Designing a minibinder against a Hyphomicrobiaceae host attachment protein

The target is a host attachment protein from Hyphomicrobiaceae, or possibly one domain of it. The site lies mostly near its C-terminus, where helical residues P140, A141, A144 and P145 lead into a loop running from W147 to R154. P24 and G25, from another loop, lie alongside.

Target sequence: MKVDRTWILIADGSRARVLESHGPGSELVPVEDMSLTMELPPNRELETDRPGRSLESANPTRHAIESRTDPHRELKRKLAREIADKLEHCLRDRRFDHLAIVAPPGALGDLREALSKSLQAKVTAELAKDLVKIPQNDLPAHLAPIWGPSRSARG

The binder has 89 residues and faces the site with a β-sheet.

Starting binder sequence: QSHYTEKGQYSVEINGKKATYWVFENENGDSYINIYIPEDGEMIQLDVEGTTVELYRYKNDDELYDEFEVDEDATPEEIVEKAKEYIEQ

Here is the predicted structure of the unmutated complex.
Amino acid sequence: MKVDRTWILIADGSRARVLESHGPGSELVPVEDMSLTMELPPNRELETDRPGRSLESANPTRHAIESRTDPHRELKRKLAREIADKLEHCLRDRRFDHLAIVAPPGALGDLREALSKSLQAKVTAELAKDLVKIPQNDLPAHLAPIWGPSRSARG
Amino acid sequence: QSHYTEKGQYSVEINGKKATYWVFENENGDSYINIYIPEDGEMIQLDVEGTTVELYRYKNDDELYDEFEVDEDATPEEIVEKAKEYIEQ
Repeated sequence: MKVDRTWILIADGSRARVLESHGPGSELVPVEDMSLTMELPPNRELETDRPGRSLESANPTRHAIESRTDPHRELKRKLAREIADKLEHCLRDRRFDHLAIVAPPGALGDLREALSKSLQAKVTAELAKDLVKIPQNDLPAHLAPIWGPSRSARG
Repeated sequence: QSHYTEKGQYSVEINGKKATYWVFENENGDSYINIYIPEDGEMIQLDVEGTTVELYRYKNDDELYDEFEVDEDATPEEIVEKAKEYIEQ
């Protein structure tokens, strides 16, 4: 009798939660101490030190096409590091055997940068989707692609 | 490690219920197919190696196993259609 514990991290740039699964078709059980939320302030708070906002609108063409920087970038990286730190602690406590990472591309990249080599070695799947808002009852259909072949990885 | 690449996502009907399946292949020609039936909460994996298909059914921590043979040139659709004979019993 062997039960592999897969932790499925579902995150975006501001929230993360972890579900535990014992394999394809098993129920998804929340890992209650692995829920993180970071409050992202409105863009105006990040821009309160900007003088002369009206001066930037003097060049409409430049104004319309140049703002591609995410003002929450460092906060999102910080969340990824907090997730990685909590996962590292849980790995040391031997709470899971495999890790699946489900996040939009930017958050997925941040997590890859933050995860230790030991954690990366546990990653069996990555899914570049934002599933944070998906109700738990609907998650199995979205998560079906994370499962590798039964004969190889679960042995 | 796994070098499998998702080759497609498809719809199928099993026991009169809608299901979705995903096809994965590696560079050696090995493949597997994940099938999910939302109405039943059932996950099925088909591990394809040559002409032998291993069928795993997963529901509520239960794992059921079967296997069957397919033609050497069977398509993923043909493999799934034959798998239905074992699922719909």

All structures and binding effects here come from computation, not measurement. Each variant is made from the best design so far, called the template, and compared with it. Substitutions are always in the binder.

1. Q: What happens with D47->L/D61->S, in strand 4 and a loop? A: Predicted affinity rises sharply, and the variant becomes the template. Binder D47 lay against target P149 and hydrogen-bonded to the backbone of S150 and R151. L47 gives up those bonds and rests against R151, whose long side chain offers a partly nonpolar surface. Binder Q45 now reaches target P149 and the S150 backbone, while binder E49 bonds to the R154 backbone. At position 61, a faint contact with target H22 and S26 disappears. Leucine may let its neighbours settle better against the target loop, though the two substitutions are not tested apart.

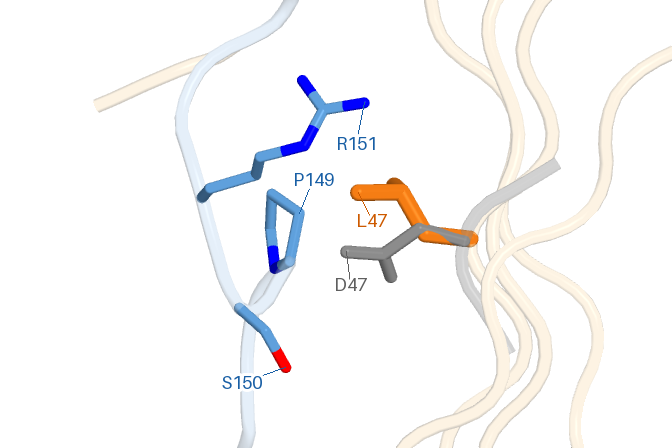
D47->L beside target P149, S150 and R151, with the old side chain gray, the new one orange and target residues blue. In every panel, a dashed line is a polar contact in that particular model; the text goes by what most predictions agree on, which may be fewer bonds.

2. Q: How does E49->R, in strand 4, fare? A: It scores level with the template, which stays. Binder E49 formed a salt bridge with target R151 and a hydrogen bond to the R154 backbone, whereas R49 only grazes R154. Binder E54 also loses its salt bridge to R151, and binder Y56 leaves target S150. In exchange, binder Q45 bonds to the target's W147 backbone and binder L47 meets P149. These gains may offset the losses, so even a charge reversal is tolerated here.

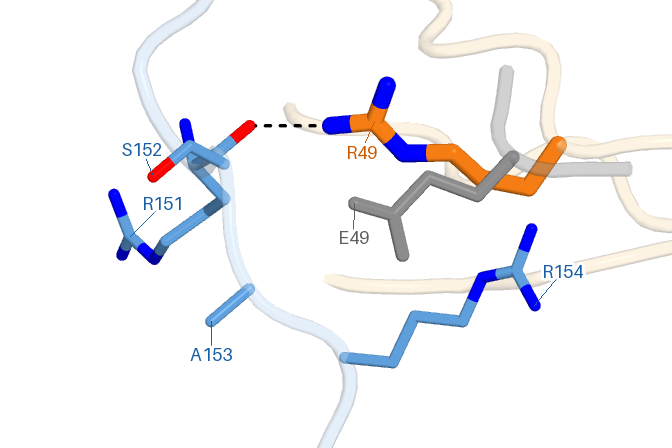
E49->R with target R151, S152, A153 and R154.

3. Q: What does Y56->M do in strand 5? A: It is predicted to weaken binding and is dropped. The binder's tyrosine lay against target S150, while methionine hardly reaches S150 or R151. The salt bridge from binder E49 to target R151 goes too. A broad, rigid ring probably supports this part of the loop better than a flexible chain does.

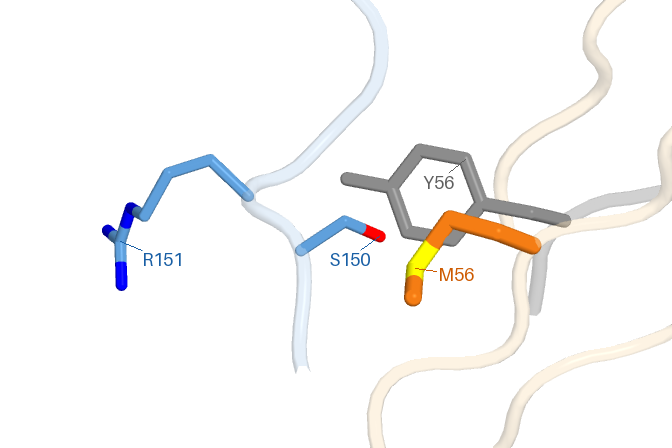
Y56->M with target S150 and R151.

4. Q: What about N28->E/G41->A, in a loop and strand 4? A: This variant outperforms the template in silico and replaces it. Neither position keeps up a contact with the target, before or after, and binder E49 loses its bond to the target's R154 backbone. The contacts therefore do not explain the gain. Alanine might stiffen the strand, or the added negative charge might suit the arginine-bearing site, but both are guesses.

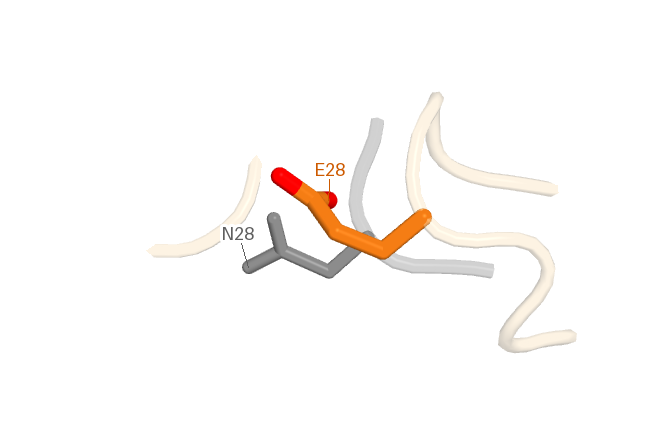
N28->E, with no target residue near enough to draw.

5. Q: What comes of N34->I/Y36->S, both in strand 3? A: The variant scores far below the template and is discarded. Binder N34 hydrogen-bonded to the backbone of target A144 and W147, and binder Y36 covered P140 and A141. The variant cannot be placed reliably on the target, so its contacts are unknown. Isoleucine's side chain cannot form hydrogen bonds, and serine is much smaller than tyrosine. Either loss could loosen the hold on the helix and the start of the loop.

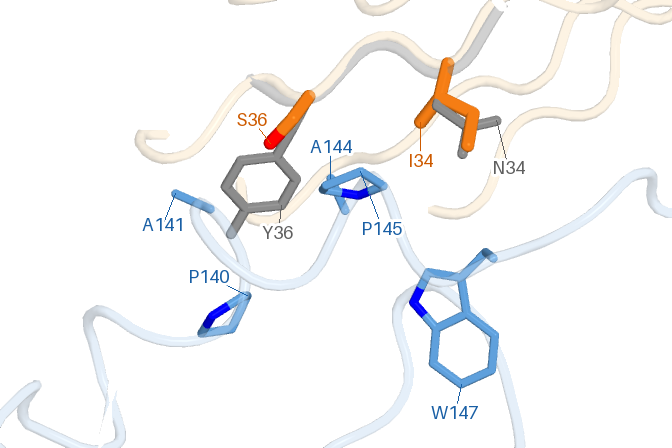
N34->I/Y36->S laid onto the template's pose, with target P140, A141, A144, P145 and W147.

6. Q: How does the binder respond to E6->S/D30->V, in strands 1 and 3? A: Predicted affinity falls steeply, so the template stands. Binder E6 only brushed target P145, and binder D30 only brushed A153, yet the variant has no dependable binding position. Such light contacts do not account for the result. Removing two negative charges may matter, or the binder's own fold may suffer.

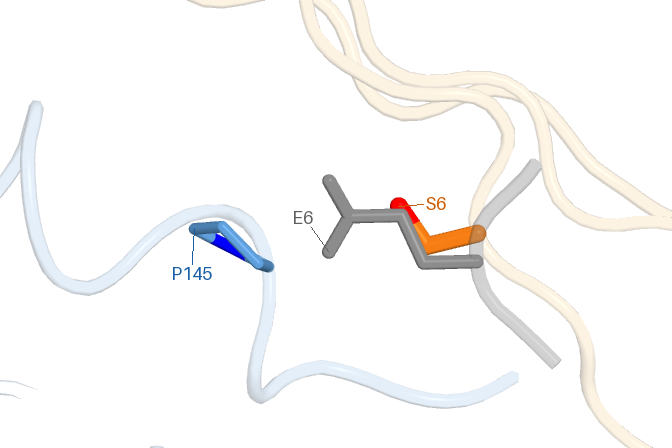
E6->S with target P145.

7. Q: What is the effect of Y4->F/Y36->F, in a loop and strand 3? A: The variant is predicted to bind much more weakly and is not kept. Each substitution removes only a hydroxyl group. Binder F4 still lies against target P149, and binder F36 keeps P140 and A141 while adding A144. The contacts give no clear reason for the drop. One or both hydroxyls may help within the binder or by facing water.

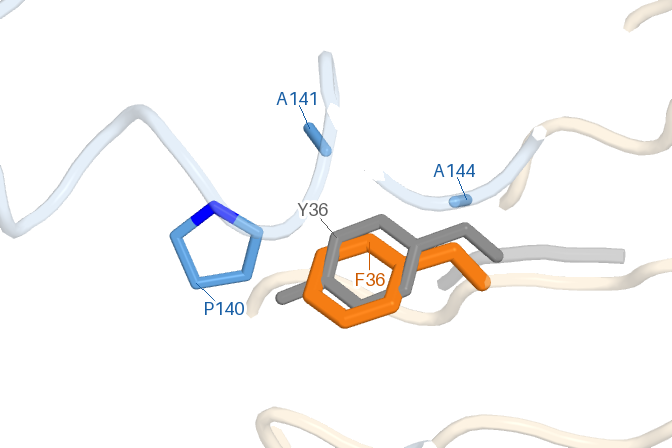
Y36->F with target P140, A141 and A144.

8. Q: Where does N34->D/E49->M, in strands 3 and 4, leave the design? A: It underperforms heavily in silico and is set aside. Binder N34 bonded to the backbone of target A144 and W147, and binder E49 paired with R151. No trustworthy arrangement emerges for the variant. Aspartate resembles asparagine in shape but cannot donate a hydrogen bond, and its charge is costly to bury. Methionine cannot form a salt bridge, but position 49 tolerated arginine in variant 2, so position 34 is the likelier cause.

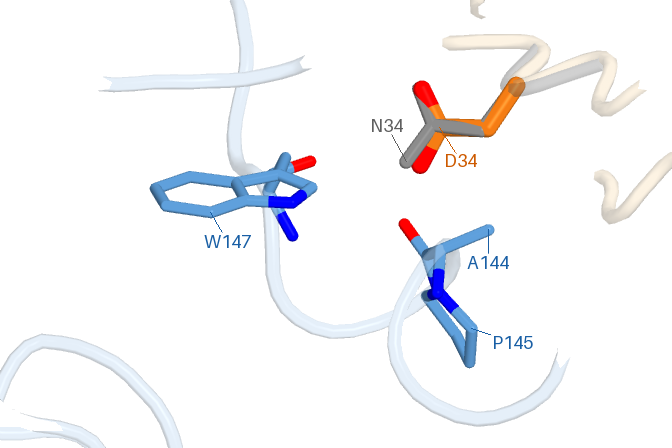
N34->D laid onto the template's pose, with target A144, P145 and W147.

9. Q: And Y4->F/Q9->N, in a loop and strand 1? A: This pair scores below the template and is not carried forward. Binder position 4 touches target P149 with either ring, and position 9 has no lasting target contact with either amide, so the contacts offer no explanation. Y4->F is shared with variant 7, which hints that this hydroxyl is useful. The larger drop there suggests an added cost from Y36->F, although neither substitution is tested alone.

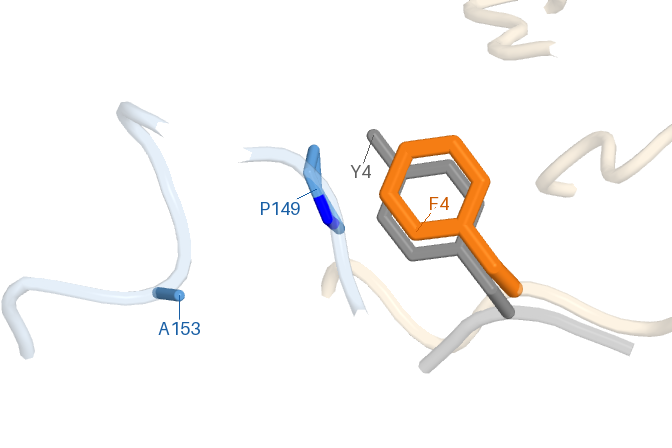
Y4->F with target P149 and A153.

10. Q: What follows from F24->Y/N34->L, in strands 2 and 3? A: Predicted binding weakens greatly, and the template is retained. The binder sits differently on the target, with its ring at position 24 moving from target P145 to P149. Binder L34 still touches target A144 and W147 but cannot hydrogen-bond to their backbone. Binder Q45 loses its contact with P149 and its bonds to the G148 and S150 backbone. Isoleucine, aspartate and leucine at position 34 all accompany large drops, suggesting that asparagine's amide helps align the interface, though each comes with a second substitution.

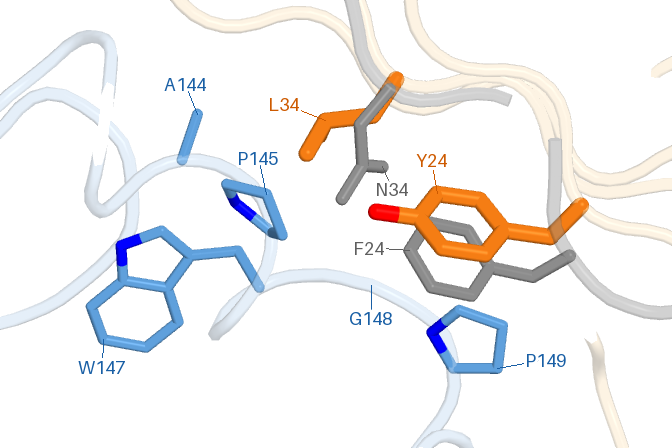
F24->Y/N34->L with target A144, P145, W147, G148 and P149.

11. Q: What does M43->F bring to strand 4? A: It is predicted to strengthen binding, and this variant is the new template. Binder M43 touched target P24 and W147. F43 keeps both and adds A144, while binder E49 regains its bond to the target's R154 backbone. The flat ring probably fills the nonpolar patch between proline, alanine and tryptophan more fully than methionine does. Because the substitution is made alone, the gain can be assigned to it.

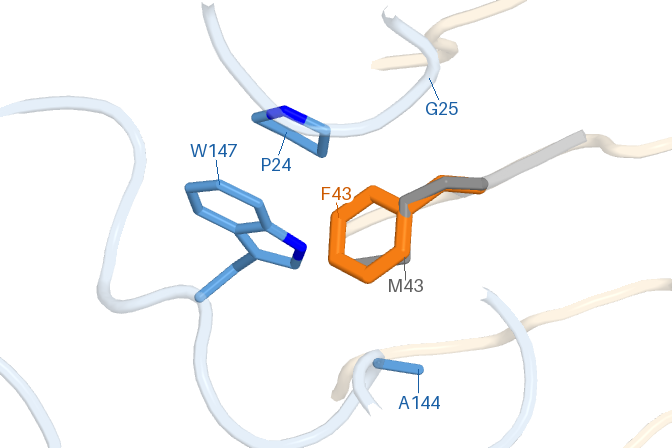
M43->F with target P24, G25, A144 and W147.

12. Q: How does Y36->Q/E54->Q, in strands 3 and 5, compare? A: It scores well below the template, by a wide margin, and is abandoned. Binder Y36 covered target P140 and A141, and binder E54 formed salt bridges with R151 and R154. How the variant would dock is uncertain. Glutamine supplies neither a ring for the helix nor a charge for the arginines, so both ends of the interface may be affected.

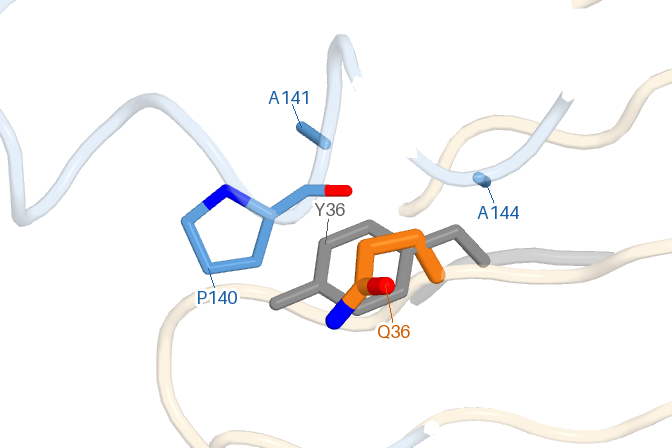
Y36->Q with target P140, A141 and A144.

13. Q: What results from Q45->E/Y56->F, in strands 4 and 5? A: Predicted affinity falls a long way, leaving the template in place. Binder Q45 lay against target P149 and hydrogen-bonded to the G148 and S150 backbone, as well as to the S150 side chain. Binder Y56 rested on S150. The variant yields no credible bound structure. Glutamate lacks glutamine's donor group and would put a charge near backbone carbonyls, a plausible cause, though the missing tyrosine hydroxyl may contribute.

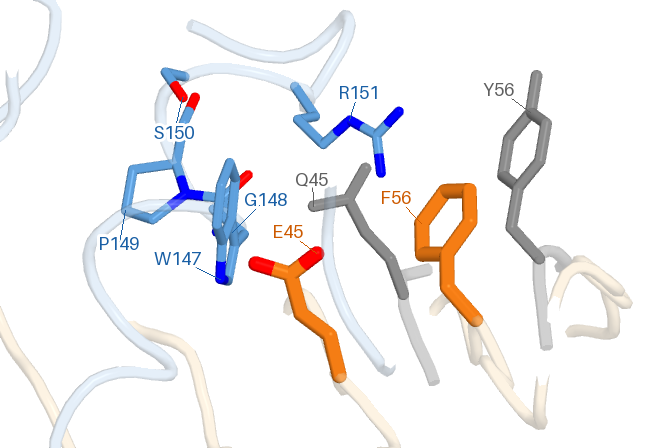
Q45->E/Y56->F with target W147, G148, P149, S150 and R151.

14. Q: What does S31->K do in strand 3? A: Predicted affinity is essentially unchanged, and the template stays. Neither serine nor lysine makes a persistent contact with the target. The position appears to have room for a longer, charged side chain without helping or harming the interface.

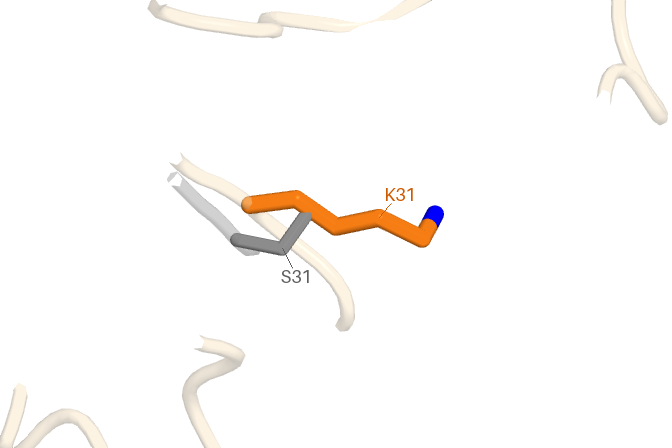
S31->K, with no target residue close enough to show.

15. Q: What happens with F43->L/E54->Q, in strands 4 and 5? A: The variant is predicted to bind more weakly and is passed over. Binder L43 touches the same target residues as F43, namely P24, A144 and W147, but binder Q54 loses the salt bridges to R151 and R154. Binder E49 also lets go of the R154 backbone. New contacts from binder Q45 to the target's W147 backbone and from binder L47 to P149 do not compensate. The lost charge is the most visible explanation, but variant 2 lost one E54 salt bridge without penalty, and leucine's smaller surface may also count.

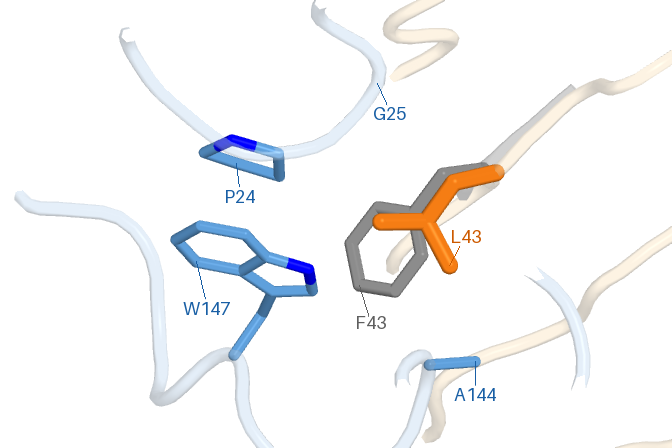
F43->L with target P24, G25, A144 and W147.

16. Q: How does Y36->W/L47->W, in strands 3 and 4, fare? A: It underperforms badly in silico and is not adopted. Binder Y36 sat against target P140 and A141, and binder L47 against R151. With two tryptophans, the binder has no well-defined position on the target. Either bulky ring might crowd the interface. Serine, phenylalanine, glutamine and tryptophan at position 36 all appear in much lower-scoring variants, always with another substitution, so a specific need for tyrosine is plausible but unproven.

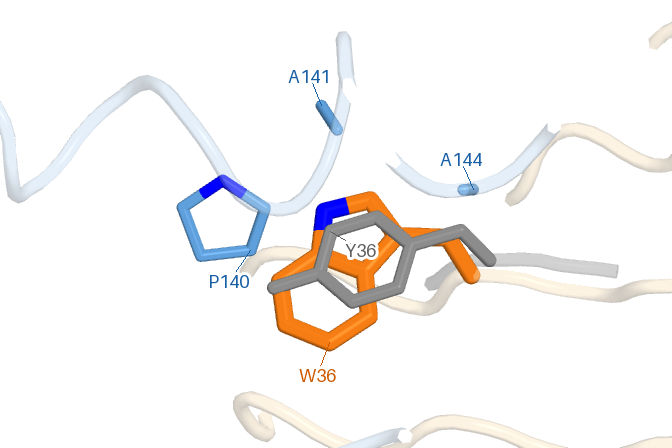
Y36->W with target P140, A141 and A144.

The best design overall is variant 11, which carries N28->E/G41->A/M43->F/D47->L/D61->S. It is predicted to bind far more tightly than the starting design, and its interface is modelled with confidence.

Final binder sequence: QSHYTEKGQYSVEINGKKATYWVFENEEGDSYINIYIPEDAEFIQLLVEGTTVELYRYKNSDELYDEFEVDEDATPEEIVEKAKEYIEQ

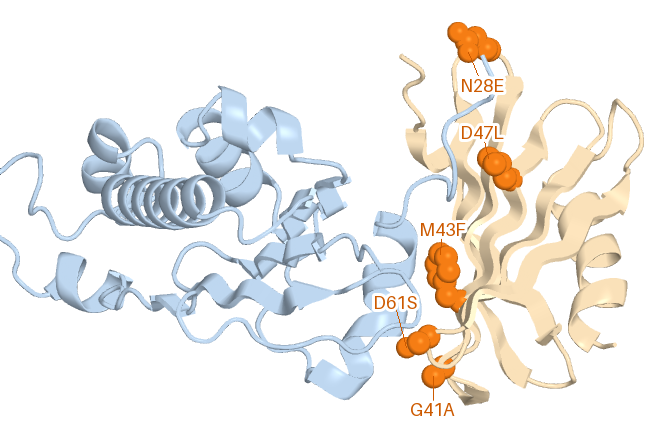
The whole final complex, with the target pale blue, the binder pale orange and side chains that differ from the start as orange spheres.

For the target's nonpolar surface, the predictions favor aromatic side chains. Binder F43 against target P24, A144 and W147 has the most direct support. Binder Y36 covers target P140 and A141, binder W22 and F24 meet P145, and binder Y32 lies along G148 and P149. W22 and Y32 are never varied, so their importance is inferred from structure alone.

For the exposed target backbone from A144 to S150, the predictions favor neutral amides that can both donate and accept hydrogen bonds, as binder N34 and Q45 can. Around target S150, they favor tyrosine over methionine at binder position 56, with the untested Y58 adding a hydrogen bond. At the arginine end, the best design sets binder L47 against target R151 and pairs binder E54 with R151 and R154. Binder E49 contributes a salt bridge but seems replaceable.

The predictions argue against nonpolar or acidic replacements for N34, an acid at position 45, removing the hydroxyl of Y4 or the charge of E54, and replacing Y36. They also disfavor losing E6 and D30 together, or adding tryptophans at both 36 and 47. Most of these cautions rest on paired substitutions, so they are firmer for the combinations tried than for any one residue.